# Side-chain replacements in a minibinder for an Rrf2 family regulator

The starting design is a 77-residue minibinder that lays two helices against its target, an Rrf2 family transcriptional regulator from a Planctomycetota bacterium. All structures and outcomes here are computational predictions, not experimental measurements.

Target sequence: MKIKQATAYALHATMYMVRHMTQLPATVKTIARAESIPSKYLAKIFRQLAGAGLIRAASPRGKGYIFARDPEDISILEIFEAIEGGPLFDDCFMRHCQCGGTPENCGIYSAWREAMSKVTDHLAATNLVTAAWDHLPHRFDELPSNA

Starting binder sequence: SRRRRRLRREARRHMRRARRLQKEADEKRRKAREASRRQAGGDDGDAEERRKAWSEEMQRLARQLVREYRKALRLAQ

In silico complex, binder last:
């Protein structure tokens, strides 16, 4: 199962905001350039994050974005769910199944939910500050360093 | 008011500390990236422990930076 590209961009963009928090507000244009994210795509992502109450546009208009909540209190799970459109791994992945599968009556769904709850627990336990400052780029030769 | 001006001066001091911490953290990240590139093909039994030590150091800096930043914002209100 693949996480949306938009979620990966959202995580990288919000981690950039943490690492540069003394320079917020930051514009979509600035962040998109720094993280090599298409600017219009990041604008859409930021509207989703703002709708979830994680970031907000600064006043006056055009100043860019700041965090709406303390980033130590924002989990990476919240970023995932804001972009993926709801709780992760909430549905039966077999979809359109007419067996009436629930955690109570389907061993396959029950096993899936148990495994995925461990994943979501770990994501919920990791805040943006920890994520932003623990992270080294995985592949340095492919870093977005075109500046 | 005289009290507000004093609090704003104190807030600026905390913001300067936050900026210094941010620059220190940025430099450490840059040096870690350079070191990681040099060791990418290396076989070193202590690599995991070095990553953990680096992570702990960065988290300490990040907590200090966040604390100073929050103090500056609260005092400037």
């Amino acid at each position: 199962m693949k996480i949306k590209q938009a979620t990966a961009y959202a995580l990288h963009a919000t981690m950039y905001m943490v690492r540069h928090m003394t320079q917020l507000p930051a514009t979509v244009k600035t962040i998109a350039r720094a993280e090599s994210i298409p600017s219009k795509y990041l604008a859409k992502i930021f509207r989703q994050l703002a709708g979830a109450g994680l970031i907000r546009a600064a006043s006056p208009r055009g100043k860019g974005y700041i965090f709406a909540r303390d980033p130590e209190d924002i989990s990476i799970l919240e970023i995932f769910e804001a972009i993926e459109g709801g709780p992760l791994f909430d549905d039966c992945f077999m979809r359109h199944c007419q067996c009436g599968g629930t955690p109570e009556n389907c061993g396959i769904y029950s096993a899936w939910r148990e495994a995925m709850s461990k994943v979501t627990d770990h994501l919920a336990a990791t805040n943006l500050v920890t994520a932003a400052w623990d992270h080294l780029p995985h592949r340095f030769d492919e870093l977005p360093s075109n500046a | 008011s005289r009290r507000r001006r004093r609090l704003r001066r104190e807030a600026r001091r905390h913001m300067r500390r936050a900026r210094r911490l941010q620059k220190e953290a940025d430099e450490k990240r840059r040096k870690a990236r350079e070191a990681s590139r040099r060791q990418a093909g290396g076989d070193d039994g202590d690599a995991e422990e070095r990553r953990k030590a680096w992570s702990e150091e960065m988290q300490r800096l990040a907590r200090q930076l966040v604390r100073e930043y929050r103090k500056a914002l609260r005092l400037a209100q």

The binder's first helix runs from target T22 past W133 to the loop holding P137 and F140. Its second helix passes target L136, D134 and W133 on the way to M21 and the acidic pair D70 and E72. Each variant is built on, and compared with, the current lead, which at first is the starting design.

## R29->K

What does R29->K do in the binder's first helix? It is predicted to weaken binding. The arginine packs against target W133 and R19, despite sharing the latter's charge, and hydrogen-bonds to the H135 backbone. The lysine variant cannot be placed reliably. Lysine keeps the charge but lacks the flat guanidinium group, which may be what suits this spot.

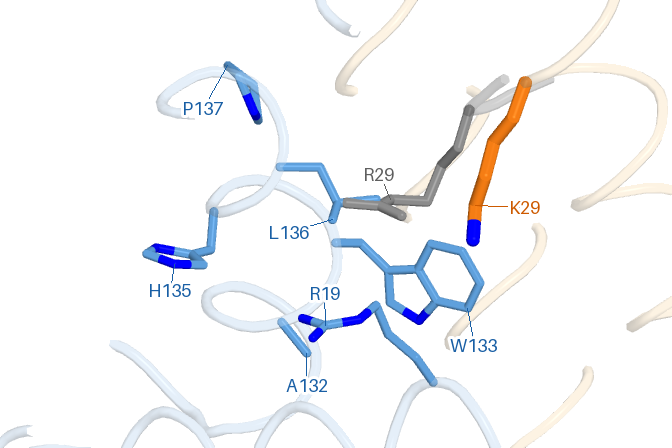
R29->K beside target R19, W133 and H135, with the old side chain gray, the new one orange and target residues blue. Throughout, dashed lines are the polar contacts of just the one model drawn; the description keeps to bonds found in a majority of the models.

## A18->G

How does the first helix respond to A18->G? The modelled interface deteriorates. The alanine only grazes target T22, and with glycine no dependable binding arrangement emerges. So small a contact explains little, but glycine's flexibility could loosen the helix.

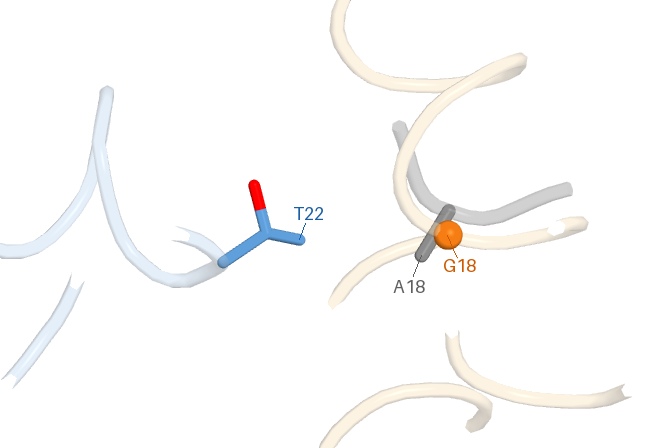
A18->G next to target T22.

## A18->F and R70->F

What follows when A18->F and R70->F put a phenylalanine on each helix? The pair is expected to hurt. Binder A18 lies at the edge of target T22, while binder R70 forms salt bridges with target D70 and E72. The variant's position on the target is uncertain, and this comparison alone cannot divide the blame.

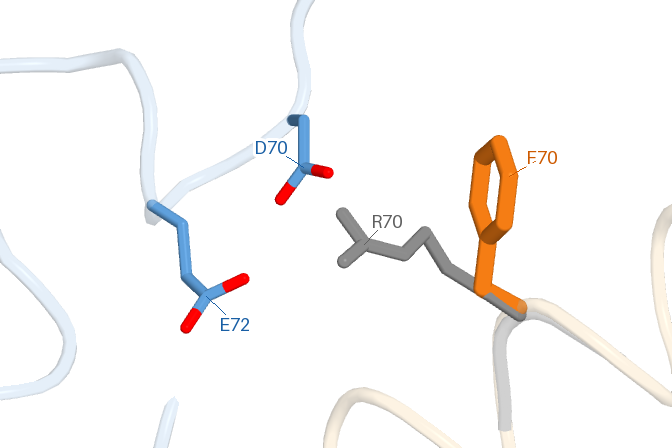
R70->F near target D70 and E72, with the variant laid onto the earlier design's pose.

## R63->D and Y69->F

How do R63->D and Y69->F fare together on the second helix? This variant is inferior by the score. Binder R63 brushes target E72, and binder Y69 rests on target M21 and T22, hydrogen-bonding to the M21 backbone. The new contacts cannot be read with confidence. An acid near E72 or the missing hydroxyl could each be costly.

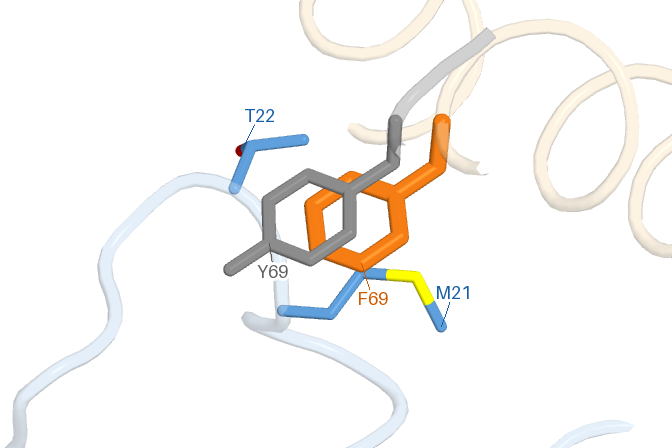
Y69->F beside target M21 and T22.

## Q22->M

What is the effect of Q22->M in the first helix? It is predicted to impair binding. The glutamine lies against target H20 and T22 and hydrogen-bonds to both the side chain and backbone of T22. Methionine yields no trustworthy placement, perhaps because it offers similar length without the polar amide.

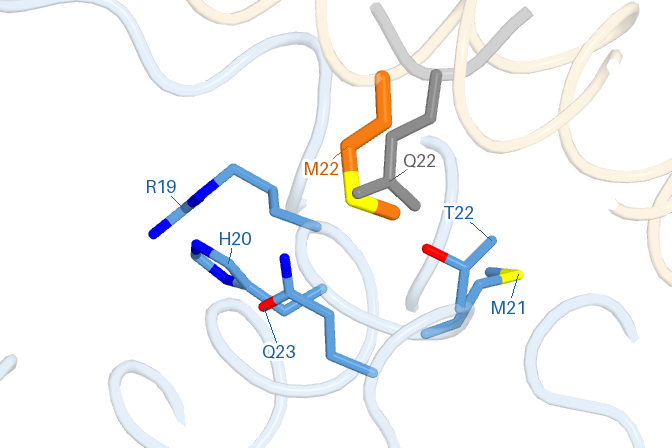
Q22->M among target H20, M21, T22 and Q23.

## M15->I

Does M15->I, earlier in the same helix, make a difference? The modelled interface deteriorates. Methionine leans on target T22, whereas the isoleucine variant has no well-defined docking. A shorter side chain that branches near the backbone may reach less well or sit less comfortably in the helix.

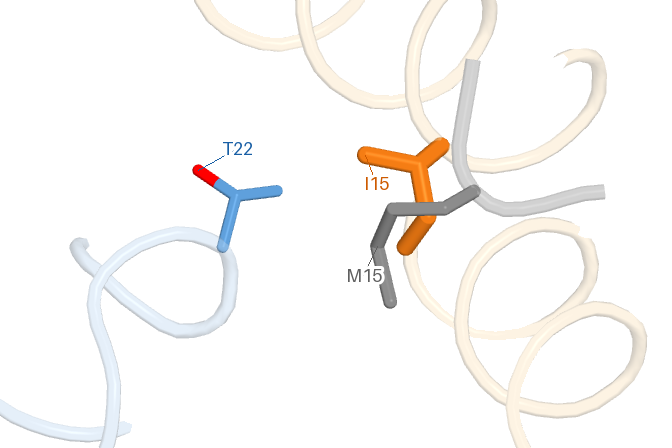
M15->I next to target T22.

## R70->F

What happens with R70->F alone? The replacement is predicted to improve binding, and this variant becomes the current lead. The salt bridges to target D70 and E72 give way to a ring packed against target D70 and P71. Elsewhere, binder R33 gains a salt bridge with target D141.

Exposed charge pairs compete with water, so covering the proline may be worth more. The result also points to A18->F as the liability in the earlier pairing.

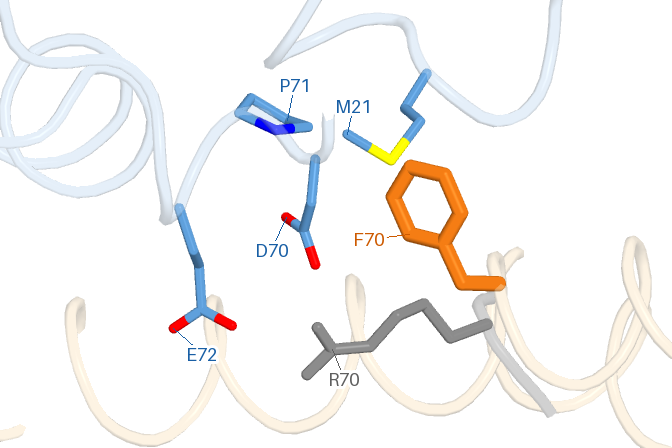
R70->F beside target D70, P71 and E72.

## A18->G and W54->A

How does the current lead take A18->G with W54->A? The combination is predicted to weaken binding. In the lead, binder A18 only skims target T22, and binder W54 is in marginal contact with target W133 and D134. The variant does not settle convincingly on the target. Because A18->G is also unfavorable alone, the tryptophan's contribution stays unresolved.

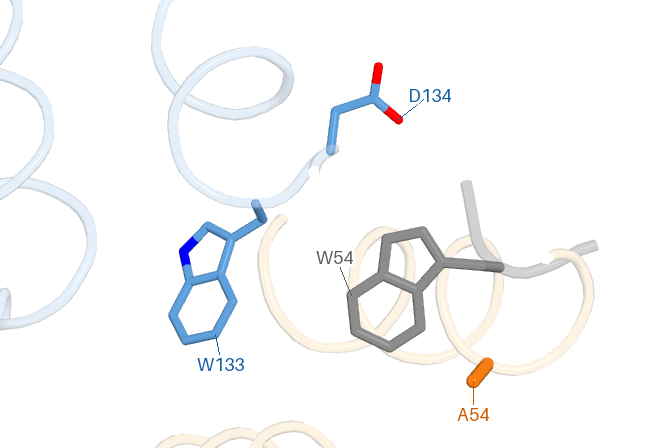
W54->A near target W133 and D134.

## Q22->Y and R33->N

What comes of Q22->Y and R33->N, both in the first helix? The modelled interface deteriorates sharply. In the lead, binder Q22 hydrogen-bonds to target M21, T22 and Q23, while binder R33 lies on target P137 and pairs with D141. No reliable arrangement is found for the variant. Tyrosine may be too bulky for the glutamine's polar niche, though the two replacements are not separated here.

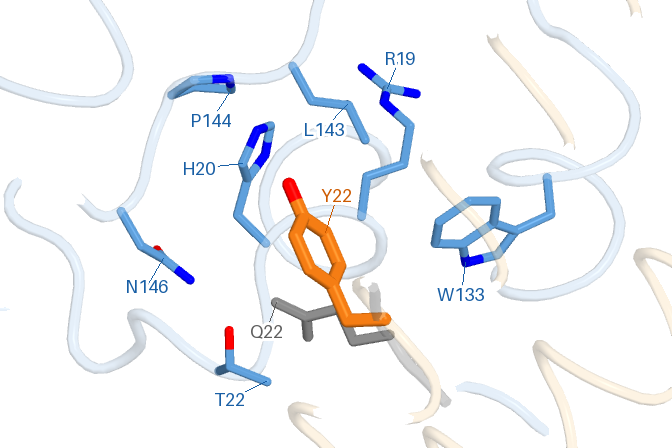
Q22->Y with target R19, H20, T22 and W133.

## A32->W

What does A32->W bring to the first helix? It is predicted to strengthen binding greatly and gives the new current lead. Alanine scarcely reaches target L136, but tryptophan packs against it. Covering this hydrophobic loop residue plausibly accounts for the gain, which comes even though binder R33 loses its salt bridge to target D141.

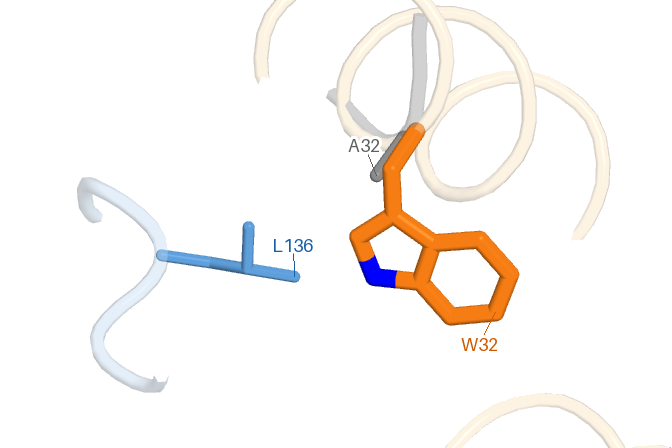
A32->W next to target L136.

## Q22->F

How does Q22->F perform on this lead? It is expected to hurt badly. The glutamine packs on target H20 and T22 and hydrogen-bonds with M21, T22 and Q23, while the phenylalanine variant's binding geometry is unresolved. With methionine and tyrosine also faring poorly, the position seems to prefer a slim, polar side chain.

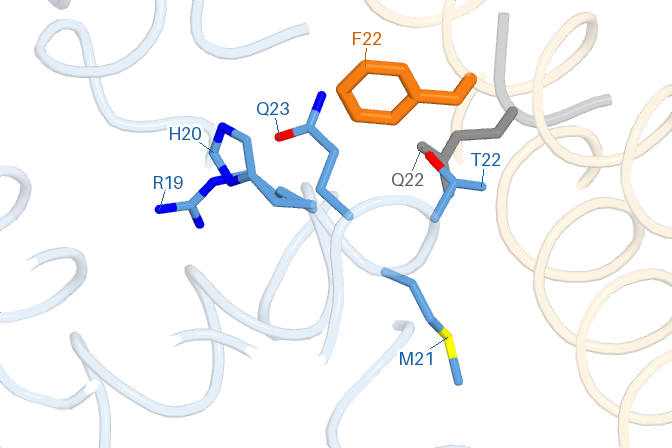
Q22->F among target H20, M21, T22 and Q23.

## R63->F and Y69->F

What results from R63->F with Y69->F? The variant is far inferior by the score. Binder R63 has only a glancing contact with target E72, and binder Y69 now packs on target M21 and T22 without a hydrogen bond. The variant cannot be positioned with any certainty, and the old contacts do not explain so large a drop. Both variants that change R63 also carry Y69->F, so neither position can be singled out.

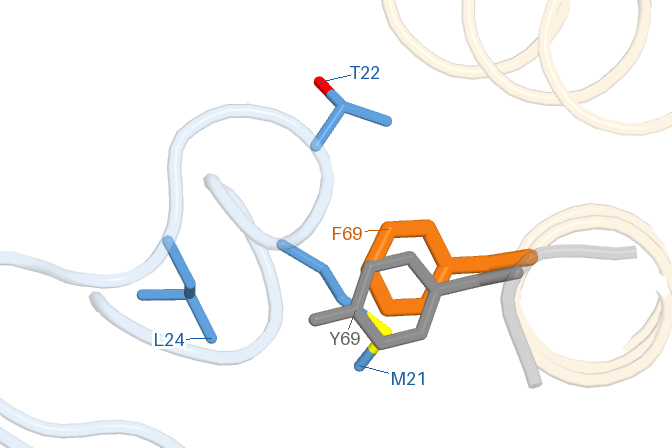
Y69->F near target M21, T22 and L24.

## R33->I and Q59->L

What do R33->I and Q59->L do, one on each helix? Together they are expected to help, and both pass into the current lead. Binder position 33 trades a salt bridge with target E142 for packing on P137. Binder position 59 stays against target T130 but gives up its hydrogen bond to D134.

Binder W32 also reaches target D134, and binder Q22 gains a hydrogen bond to the target R19 backbone. Packing is lost between binder Q22 and target H20, and between binder V66 and target E72. Nonpolar contact may suit these sites, but neither replacement can claim the credit alone.

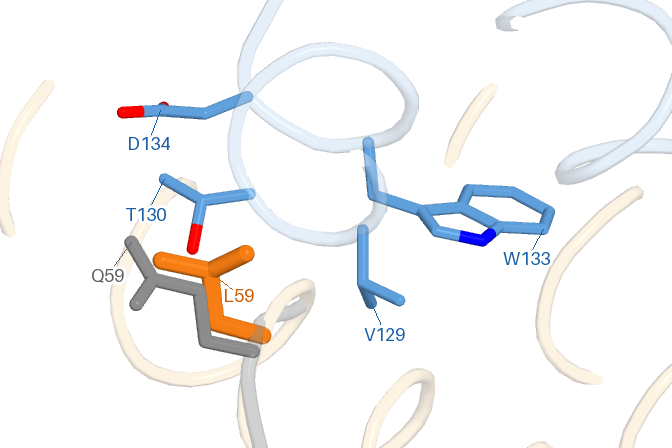
Q59->L beside target T130, W133 and D134.

## W32->K

Does W32->K alter the picture? Predicted binding is essentially unchanged, and the lead keeps its tryptophan. The ring packs on target D134 and L136, while lysine retains only the L136 contact; elsewhere, binder M15 regains target T22. Lysine's long hydrocarbon stem can apparently cover the leucine too, suggesting that reach matters more than aromaticity.

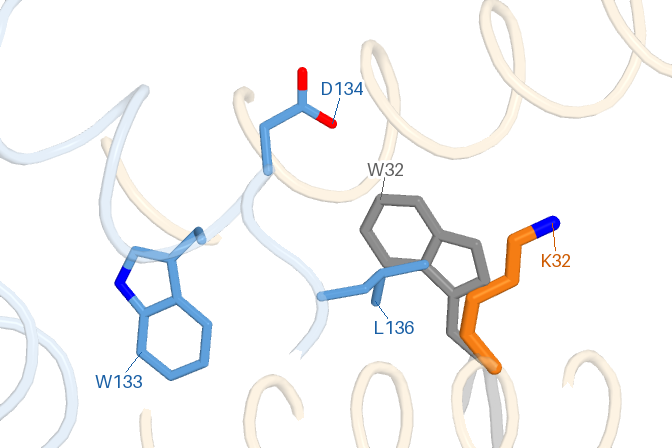
W32->K near target D134 and L136.

## I33->Y

And how does I33->Y compare, next door? The modelled interface is about as good as before, so isoleucine stays. Where isoleucine packs on target P137, tyrosine lies against F140 and hydrogen-bonds to its backbone, and binder R30 also meets target F140. This loop seems to offer alternative contacts of similar value.

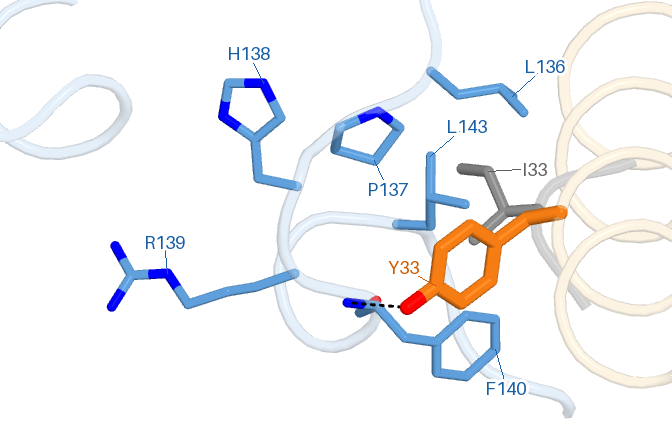
I33->Y along the target loop containing P137 and F140.

## S55->R and Y69->A

What is the outcome of S55->R with Y69->A on the second helix? The pair is predicted to improve binding and is carried into the current lead. At binder position 55, a hydrogen bond to target D134 becomes a salt bridge. At binder position 69, alanine still touches target M21 but no longer T22.

Binder M15 now packs on target T22, binder R63 on target E72, and binder R29 hydrogen-bonds to the target W133 backbone. Binder Q22 loses its hydrogen bonds to target M21 and T22, so those particular bonds appear dispensable. The charge pair, a reseating allowed by the smaller residue, or both could underlie the gain.

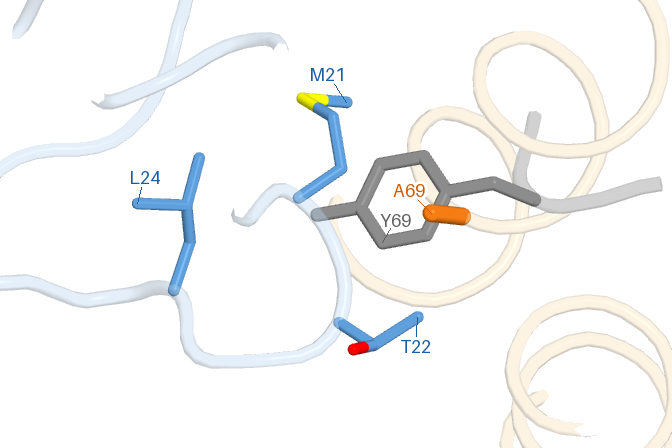
Y69->A near target M21, T22 and L24.

## R55->H and A69->V

What happens when the same positions take R55->H and A69->V? Binding is predicted to weaken greatly, and the lead stands. Histidine makes a hydrogen bond to target D134 in place of the salt bridge, and valine still packs on target M21. Binder L65 gains contact with that methionine, but binder F70, L73 and Q77 lose their packing on target F67, L24 and A58, respectively. Valine may wedge the helix end away, although the lost charge pair could matter too.

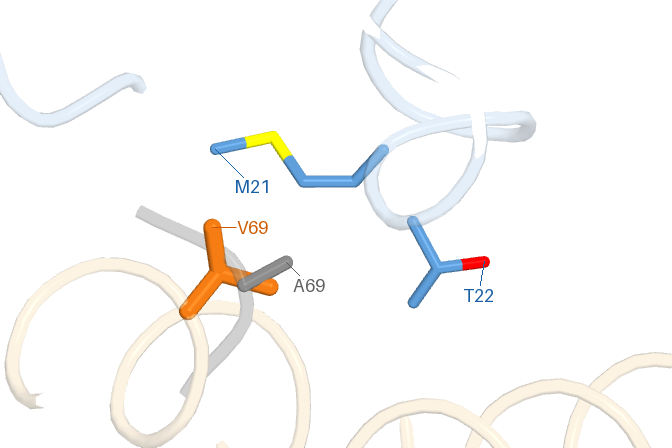
A69->V beside target M21 and T22.

## What this target wants from a binder

The best design overall carries A32->W, R33->I, S55->R, Q59->L, Y69->A and R70->F. It is far superior to the starting design by the score, and its interface is modelled with confidence.

Final binder sequence: SRRRRRLRREARRHMRRARRLQKEADEKRRKWIEASRRQAGGDDGDAEERRKAWREEMLRLARQLVREAFKALRLAQ

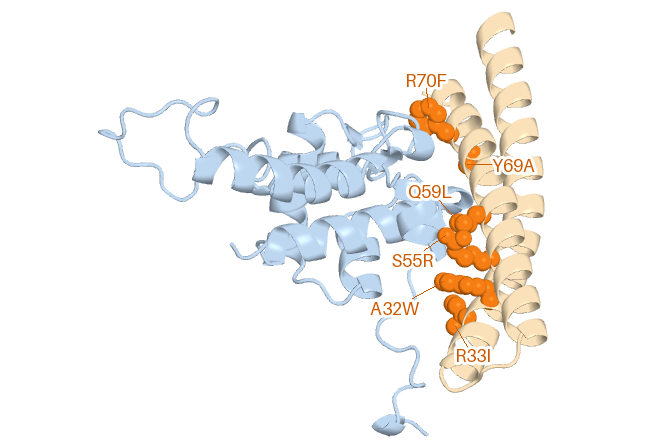
The whole final complex, with the target pale blue, the binder pale orange and side chains that differ from the start as orange spheres.

The predictions favor a binder that surrounds target W133, here with A25, R29, M58, A62 and L65, and extends its packing on either side. Toward the target's L136 and P137 loop, binder position 32 does best with a long side chain, tryptophan or lysine, and position 33 accepts isoleucine or tyrosine. At the other end, phenylalanine at binder position 70 covers target P71 and its neighbors, while binder V66 and A69 meet target M21 and binder L73 meets target L24.

Among polar residues, the predictions favor keeping binder Q22 and R29, whose hydrogen bonds reach the target backbone. Arginine at binder position 55, facing target D134, and alanine at 69 are supported only as a pair, as are isoleucine at 33 and leucine at 59.

The models argue against glycine or phenylalanine at binder position 18, isoleucine at 15, methionine or aromatic rings at 22, and lysine at 29. They also disfavor replacing R63 alongside Y69->F, and combining histidine at 55 with valine at 69.